# Replacing residues in a nanobody against an actinomycete protein

The target is the mycothiol-dependent maleylpyruvate isomerase metal-binding domain-containing protein from Actinomycetes.

Target sequence: MNPLDDPRPLLDRALDQAGRLVAAVEPDQIALSTPCSEFDVATLVGHLFTVVDRVAVAGRGGDPRELPLVTTGVPFDGWAERYAKAAAELRAVWSDDALLDRPLRLPWAVLPGRVAAAAYTQELTTHAWDLAVATGRTGGLDPELAVISLEIARRAVPVEGREEMPFGPVVEVPADADAYRRLAGHLGRTVS

Starting nanobody, numbered sequentially along the chain: QVQLVESGGGMVQPGGSLRLSCAASGFSFSDGQASWVRRAPGKGPEWVSDINPVYGVIWYADSVKGRFTISRDNAKNTLYLQMNSLKPEDTALYYCARLVGFPGSYKEHWGQGTQVTVSS

Predicted starting complex, target first:
């Protein structure tokens, strides 16, 4: 079976991976910068709350644009619980197989649910890498999520002709770079 | 440069019809997402309809479903909104919009809008 026929198992794994990284953040790391140049660790975690909430809202037929870019006001000791609550809601909504073919409104497009689930698998995987780099936890990342997320990103964001898209040019990575670094470079992130 | 120019607005009585047009330059409607968005007096934007020809999907807000039809003409690079059975609550400034992007990073292009006024 092609995993992109029903990406929900991959989305679930990406959701769990990001959640473990959120829960592992230490108090002295909350102000560290991340490879996502717009966000420090605290802001990135707040953005992850919003991303997970947006996927649930879209699945319910709502408008994810109504949610702010970053969820604020969650105290540090509540981060793991806040993420778990959002993740449980996402899972409950997306248990409906009919969503896979339903047109869903997303902030950048209307897409069938299966395409949306694939796109958000990639977003959660990319942000898991951002958080892992910032907190020194890249060793535990799931390489299969990066391989499939890179495939998804290459289909959606072309190597060339991206001048109308809000991505910088592809950043070259060493020939032996792992799939996470290749994904980050494809999306125009600075990769060391 | 991306440009979107709306036309076809005007004043109509309740129950009437209008067809809005959006001429585009700097990109092709055949390649991606396009939308009609309206802003009623004193209110925020309301997405009315979206079309994504890459995936063959169209979306309508519940408030317009069955009355409005989104379409496009690739040869003229023009987006349309056919509005039938118009109601006073449809009174708004109507914008054509193009969205380009991917999760976490997207760009919006908007026209200047065309006014639709439905009054008896």
């Amino acid at each position: 079976m092609n995993p992109l026929d029903d990406p929900r198992p991959l989305l679930d794994r990406a959701l769990d991976q990001a959640g473990r990284l959120v829960a592992a953040v230490e108090p002295d790391q909350i102000a560290l910068s991340t490879p996502c140049s717009e966000f420090d660790v605290a802001t990135l975690v707040g953005h992850l709350f919003t991303v997970v909430d947006r996927v649930a809202v879209a699945g319910r037929g709502g408008d994810p644009r109504e949610l702010p870019l970053v969820t604020t006001g969650v105290p540090f000791d509540g981060w793991a619980e806040r993420y778990a609550k959002a993740a449980a809601e996402l899972r409950a909504v997306w248990s409906d197989d009919a969503l896979l073919d339903r047109p869903l409104r997303l902030p950048w497009a209307v897409l069938p649910g299966r395409v949306a689930a694939a796109a958000y698998t990639q977003e959660l995987t990319t942000h898991a890498w951002d958080l892992a780099v910032a907190t020194g936890r890249t060793g535990g990342l799931d390489p299969e999520l990066a391989v499939i997320s890179l495939e998804i990103a290459r289909r959606a964001v072309p190597v060339e002709g991206r001048e109308e898209m809000p991505f910088g040019p592809v950043v070259e990575v060493p020939a032996d770079a792992d799939a996470y670094r290749r994904l980050a470079g494809h999306l125009g992130r600075t990769v060391s | 440069q991306v440009q979107l120019v709306e036309s076809g607005g005007g004043m109509v009585q309740p129950g009437g019809s209008l067809r809005l047009s959006c001429a585009a330059s700097g990109f092709s409607f055949s390649d991606g997402q396009a939308s009609w968005v309206r802003r009623a007096p004193g209110k925020g934007p309301e997405w009315v309809s979206d079309i994504n020809p890459v995936y063959g999907v169209i979306w309508y807000a519940d408030s317009v479903k069955g009355r409005f039809t989104i379409s496009r003409d690739n040869a003229k690079n023009t987006l349309y909104l056919q509005m039938n059975s118009l109601k006073p609550e449809d009174t708004a400034l109507y914008y054509c919009a193009r969205l380009v992007g991917f999760p976490g990073s997207y760009k919006e292009h908007w026209g200047q809008g065309t006014q639709v006024t439905v009054s008896s």

All structures and outcomes here are computed predictions, untested by experiment.

## Round 1: G101->M

Q: G101, in the binder's CDR3 loop, only grazes target W108, M165 and P166. What does G101->M do?

A: It is predicted to impair binding severely, so the starting design remains the incumbent, the best so far. The variant cannot be placed reliably on the target. The loop may need glycine's small size or backbone freedom.

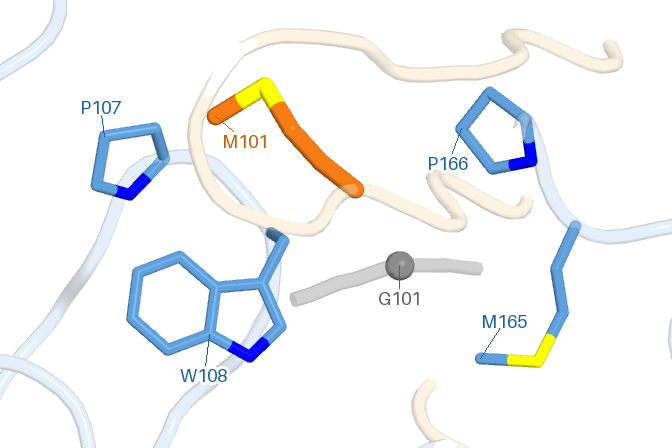
G101->M on the earlier pose, with the old residue gray, the new one orange, and target W108, M165 and P166 blue. The close-ups each come from a single predicted structure, whose polar contacts are dashed; the text follows the consensus of the predictions, so the two can differ.

## Round 2: P103->A

Q: Binder P103, also in CDR3, rests against target W108, A119, Y120 and E123. How does P103->A fare?

A: This replacement is expected to enhance affinity and is carried forward. A103 keeps target W108 and E123, binder F102 gains target A119, and the backbone of binder G104 hydrogen-bonds to E123. Some contacts go, including binder S105's hydrogen bond to target P166. A small residue without proline's ring probably lets the loop settle more comfortably.

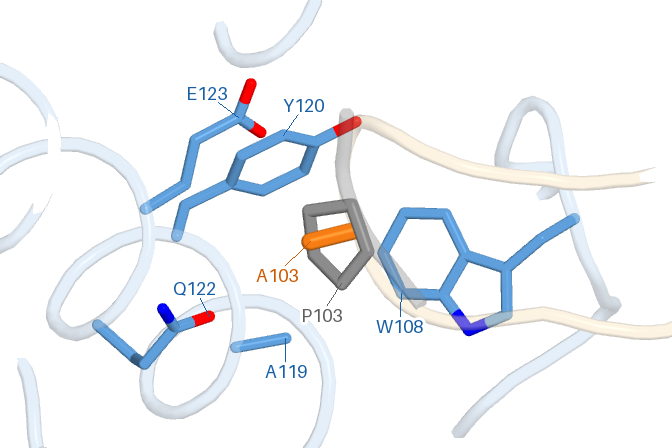
P103->A beside target W108, A119, Y120 and E123.

## Round 3: F102->I

Q: CDR3's F102 sits among target A119, Q122, I152, A153, A156, V157 and F167. What follows from F102->I?

A: Predicted binding is about the same, and F102 stays. Isoleucine reaches only target A156, V157 and F167, while binder A103 picks up target A119. A smaller hydrophobic group apparently suffices for this mostly nonpolar patch.

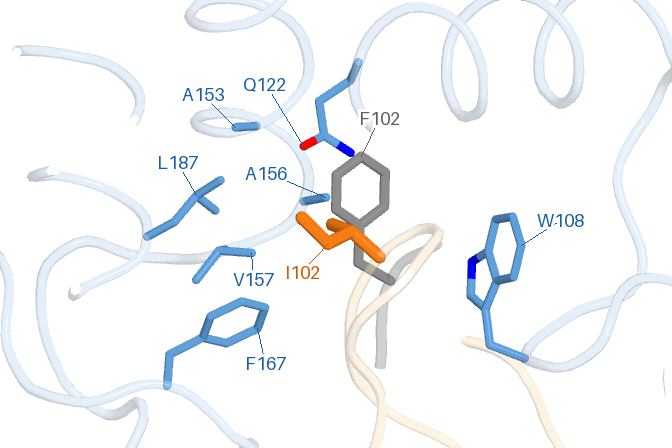
F102->I among target Q122, A153, A156, V157 and F167.

## Round 4: S105->N

Q: In CDR3, S105 lies against target P166 and F167. Does S105->N matter?

A: Expected affinity hardly moves, so the incumbent stands. Asparagine touches the same residues, suggesting room for a somewhat larger polar group.

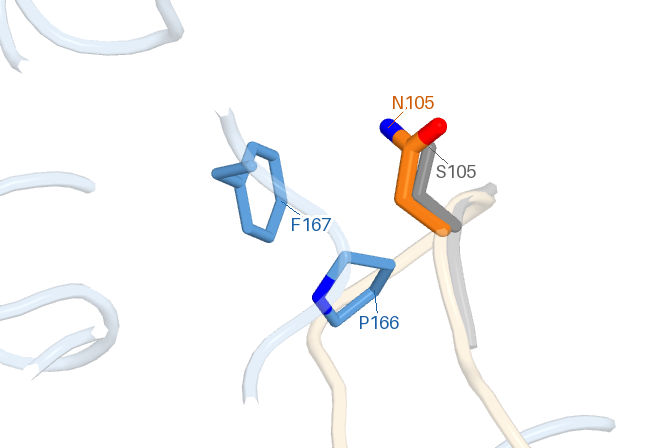
S105->N next to target P166 and F167.

## Round 5: A103->F

Q: The incumbent's A103 touches target W108 and E123. What happens with A103->F?

A: Phenylalanine is expected to reduce affinity, and alanine is kept. The ring adds target A119 and Q122, but binder F102 loses target I152 and binder G104 loses its hydrogen bond. The bulk probably nudges the neighbouring loop out of place.

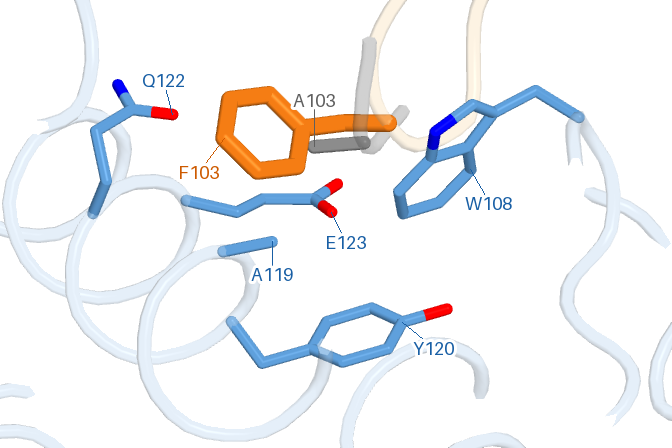
A103->F with target W108, A119, Q122 and E123.

## Round 6: G104->A

Q: The backbone of CDR3's G104 hydrogen-bonds to target E123. What is the effect of G104->A?

A: Binding is predicted to stay much as it is, and glycine remains. Alanine only brushes target H47 and E123, without the hydrogen bond. Elsewhere, binder F102 loses target I152 and A153, binder W47 and D50 engage target R105, and binder W59 meets target V110. Either these shifts offset each other or the bond contributes little.

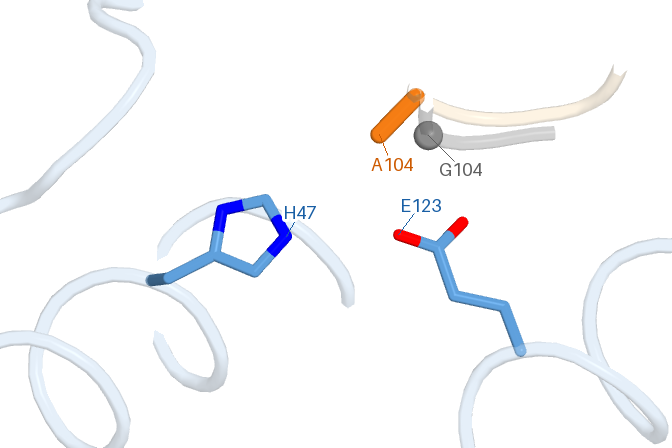
G104->A near target H47 and E123.

## Round 7: N52->I

Q: N52, in the binder's CDR2, leans on target V110 and hydrogen-bonds to its backbone. How does N52->I turn out?

A: It is expected to reduce affinity sharply and is dropped. No dependable bound arrangement emerges. Isoleucine's side chain cannot hydrogen-bond, so the binder probably loses an anchor to this target strand.

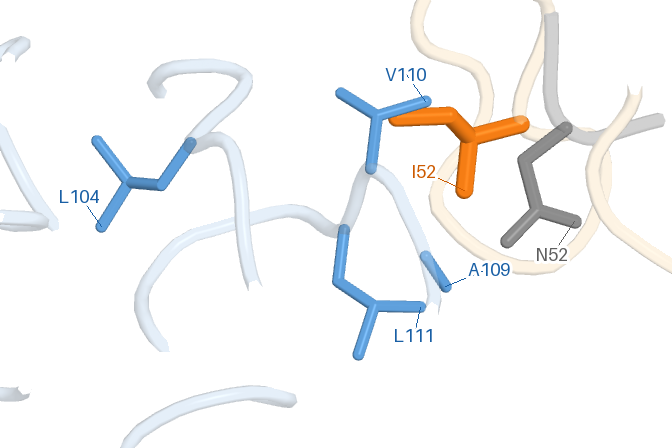
N52->I on the earlier pose, beside target A109, V110 and L111.

## Round 8: I51->L

Q: CDR2's I51 makes only glancing contact with target V110. What does I51->L bring?

A: There is little change in predicted affinity, and the incumbent holds. Leucine is just as peripheral to V110, which may be why its different branching is tolerated.

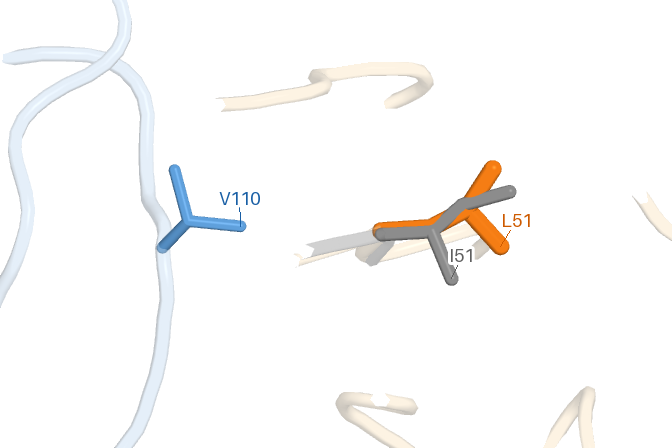
I51->L near target V110.

## Round 9: I51->N

Q: I51->N puts a polar group at that same binder position, on the fringe of target V110. What results?

A: Predicted binding again stays level, so I51 is retained. Asparagine also just skims V110, suggesting that this side chain does little at the interface.

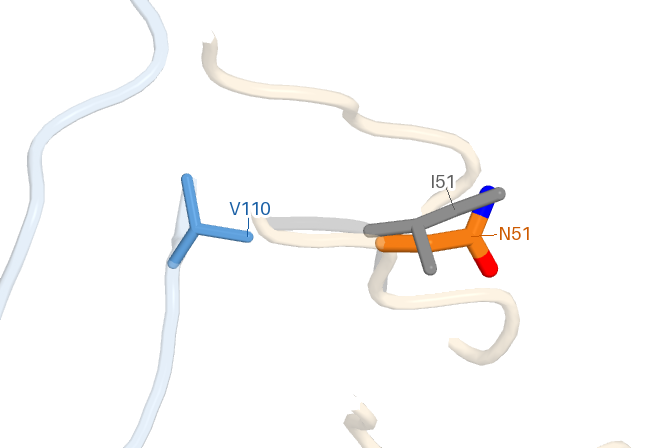
I51->N near target V110.

## Round 10: S105->E

Q: Binder S105 contacts target P166 and F167. What if S105->E introduces a negative charge?

A: The replacement is roughly neutral for expected affinity and is not adopted. Glutamate keeps both contacts but approaches the like-charged target E38, while binder K107 gains target M165. Any repulsion seems mild or compensated.

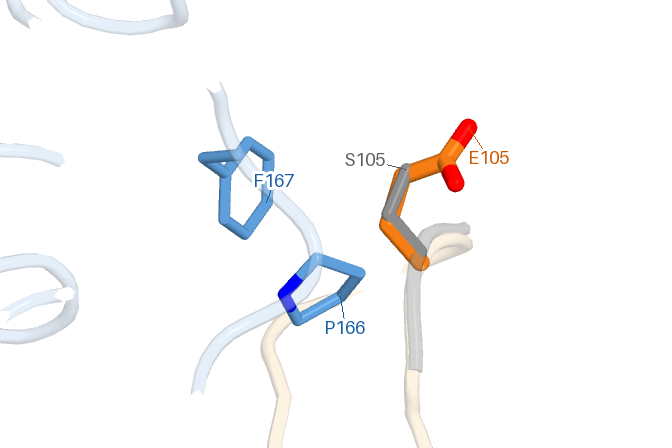
S105->E alongside target P166 and F167.

## Round 11: L99->D

Q: L99, in CDR3, presses against target W108. How does the design respond to L99->D?

A: Aspartate is predicted to impair binding greatly, and leucine stays. The variant's position on the target is uncertain. A short, charged side chain is costly to remove from water and is probably a poor partner for the tryptophan ring.

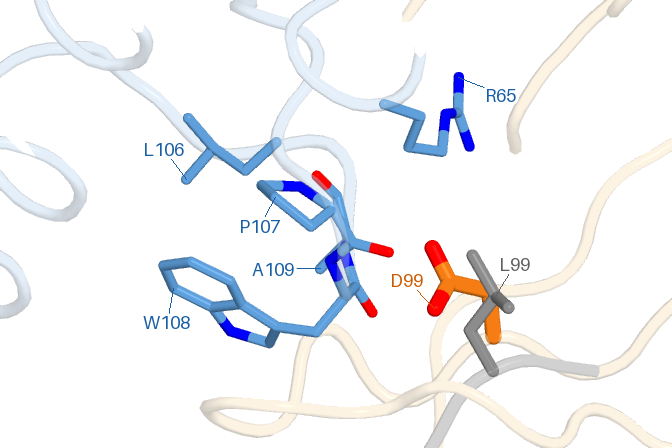
L99->D on the earlier pose, near target P107, W108 and A109.

## Round 12: Q33->N

Q: CDR1's Q33 touches target A109 and hydrogen-bonds to the backbone of target V110. What comes of Q33->N?

A: The shorter amide is predicted to improve binding, and this variant becomes the incumbent. N33 keeps both interactions. Binder W47 now contacts target R105, binder D50 forms a salt bridge with it, and binder W59 meets target V110. A shorter link may seat the strand more snugly, but the same gains appear in round 6 without benefit, so contacts alone do not explain the result.

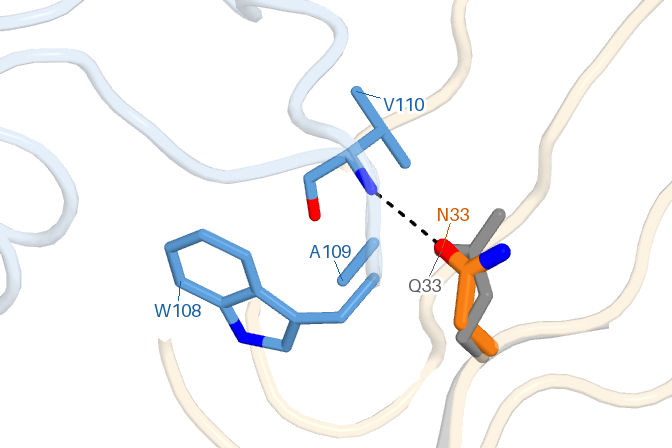
Q33->N beside target W108, A109 and V110.

## Round 13: N52->L

Q: Binder N52 still touches target V110 and bonds to its backbone. What does N52->L do?

A: Leucine is expected to reduce affinity steeply, so asparagine remains. As with isoleucine, no trustworthy complex is found. Similar results from differently shaped nonpolar residues point to the missing hydrogen bond.

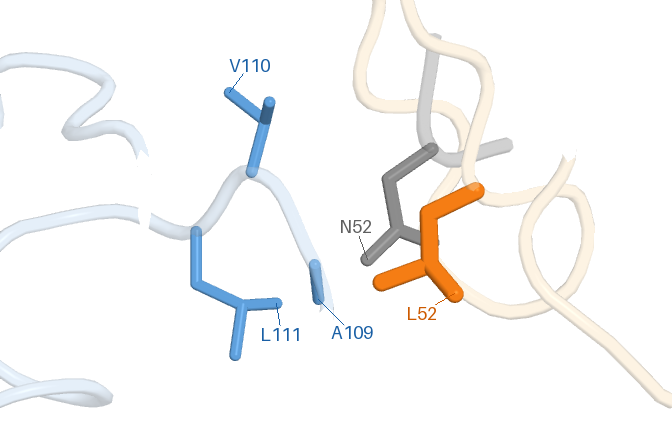
N52->L with target A109, V110 and L111.

## Round 14: G104->K

Q: Binder G104 has its backbone hydrogen bond to target E123. How does G104->K compare?

A: It is predicted to impair binding heavily and is set aside. The binder has no well-defined placement. Since alanine loses the hydrogen bond harmlessly, lysine's length or charge is the likelier cause.

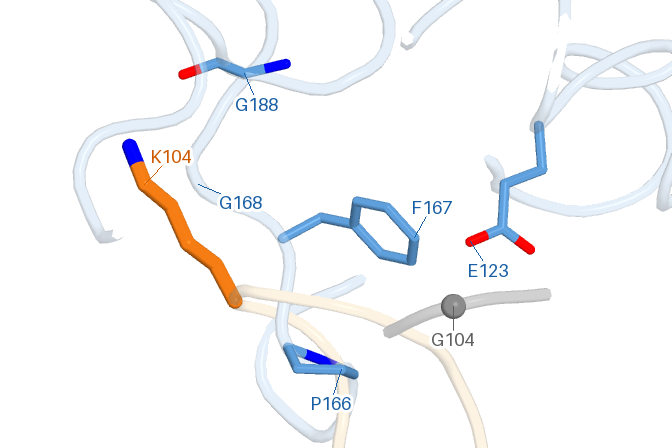
G104->K on the earlier pose, among target E123, P166 and F167.

## Round 15: F102->K

Q: Binder F102 occupies the patch that includes target I152, A153, A156, V157 and F167. What happens with F102->K?

A: Expected affinity is greatly reduced, and the incumbent stands. Lysine contacts target Q122, V157, F167 and L187 but loses A119, I152, A153 and A156. Isoleucine also sheds contacts and is tolerated, so the penalty probably comes from putting a charge in nonpolar surroundings.

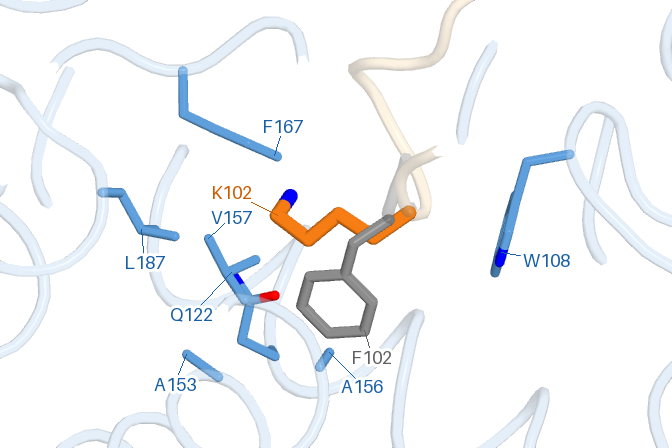
F102->K among target Q122, V157, F167 and L187.

## Round 16: D50->Y

Q: CDR2's D50 lies against target R105 and V110 and forms a salt bridge with R105. What follows from D50->Y?

A: Tyrosine is predicted to impair binding drastically, so D50 is kept. No reliable docking arrangement results. Lost charge pairing, crowding by the ring, or both could be responsible.

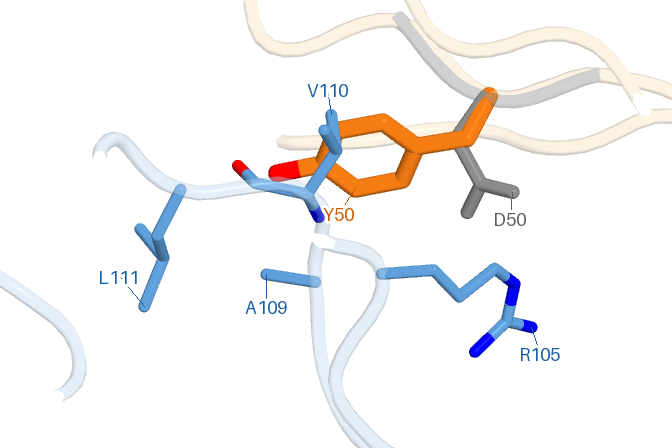
D50->Y on the earlier pose, beside target R105, A109 and V110.

## The resulting design

The best design carries Q33->N and P103->A. Together they are expected to enhance affinity greatly over the start, though the modelled interface is only moderately certain.

Final sequence: QVQLVESGGGMVQPGGSLRLSCAASGFSFSDGNASWVRRAPGKGPEWVSDINPVYGVIWYADSVKGRFTISRDNAKNTLYLQMNSLKPEDTALYYCARLVGFAGSYKEHWGQGTQVTVSS

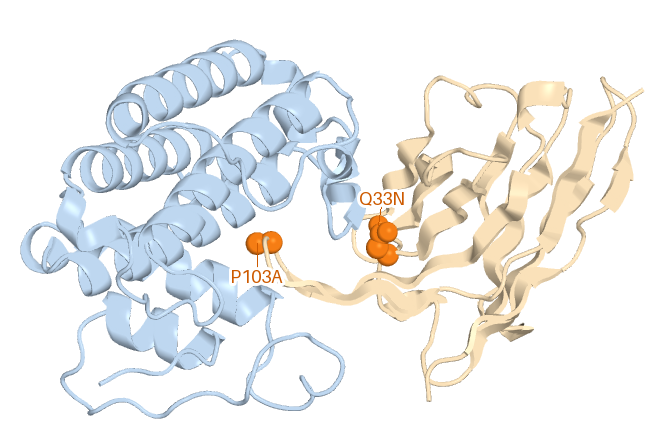
The final complex, with the target pale blue, the binder pale orange, and the side chains from Q33->N and P103->A as orange spheres.

## What this target wants from a binder

Along the target strand around V110, the predictions favor short polar side chains: asparagines at binder positions 33 and 52 to hydrogen-bond with the backbone, and aspartate at 50 to pair with target R105. Binder W47, Y55, V57 and W59 add packing nearby, and binder R98 and E108 form salt bridges with target E164 and R65, respectively, but their importance is untested.

In CDR3, the predictions favor leucine at 99 against target W108, and a hydrophobic residue at 102, phenylalanine or isoleucine, against target A156, V157 and F167. The adjoining binder positions do best when small: glycine at 101, alanine at 103, and glycine or alanine at 104. Positions 51 and 105 accept the replacements tried without gain.

The choices to avoid in the binder, on these predictions, are nonpolar residues at 52, tyrosine at 50, aspartate at 99, lysine at 102, and large side chains at 101, 103 or 104.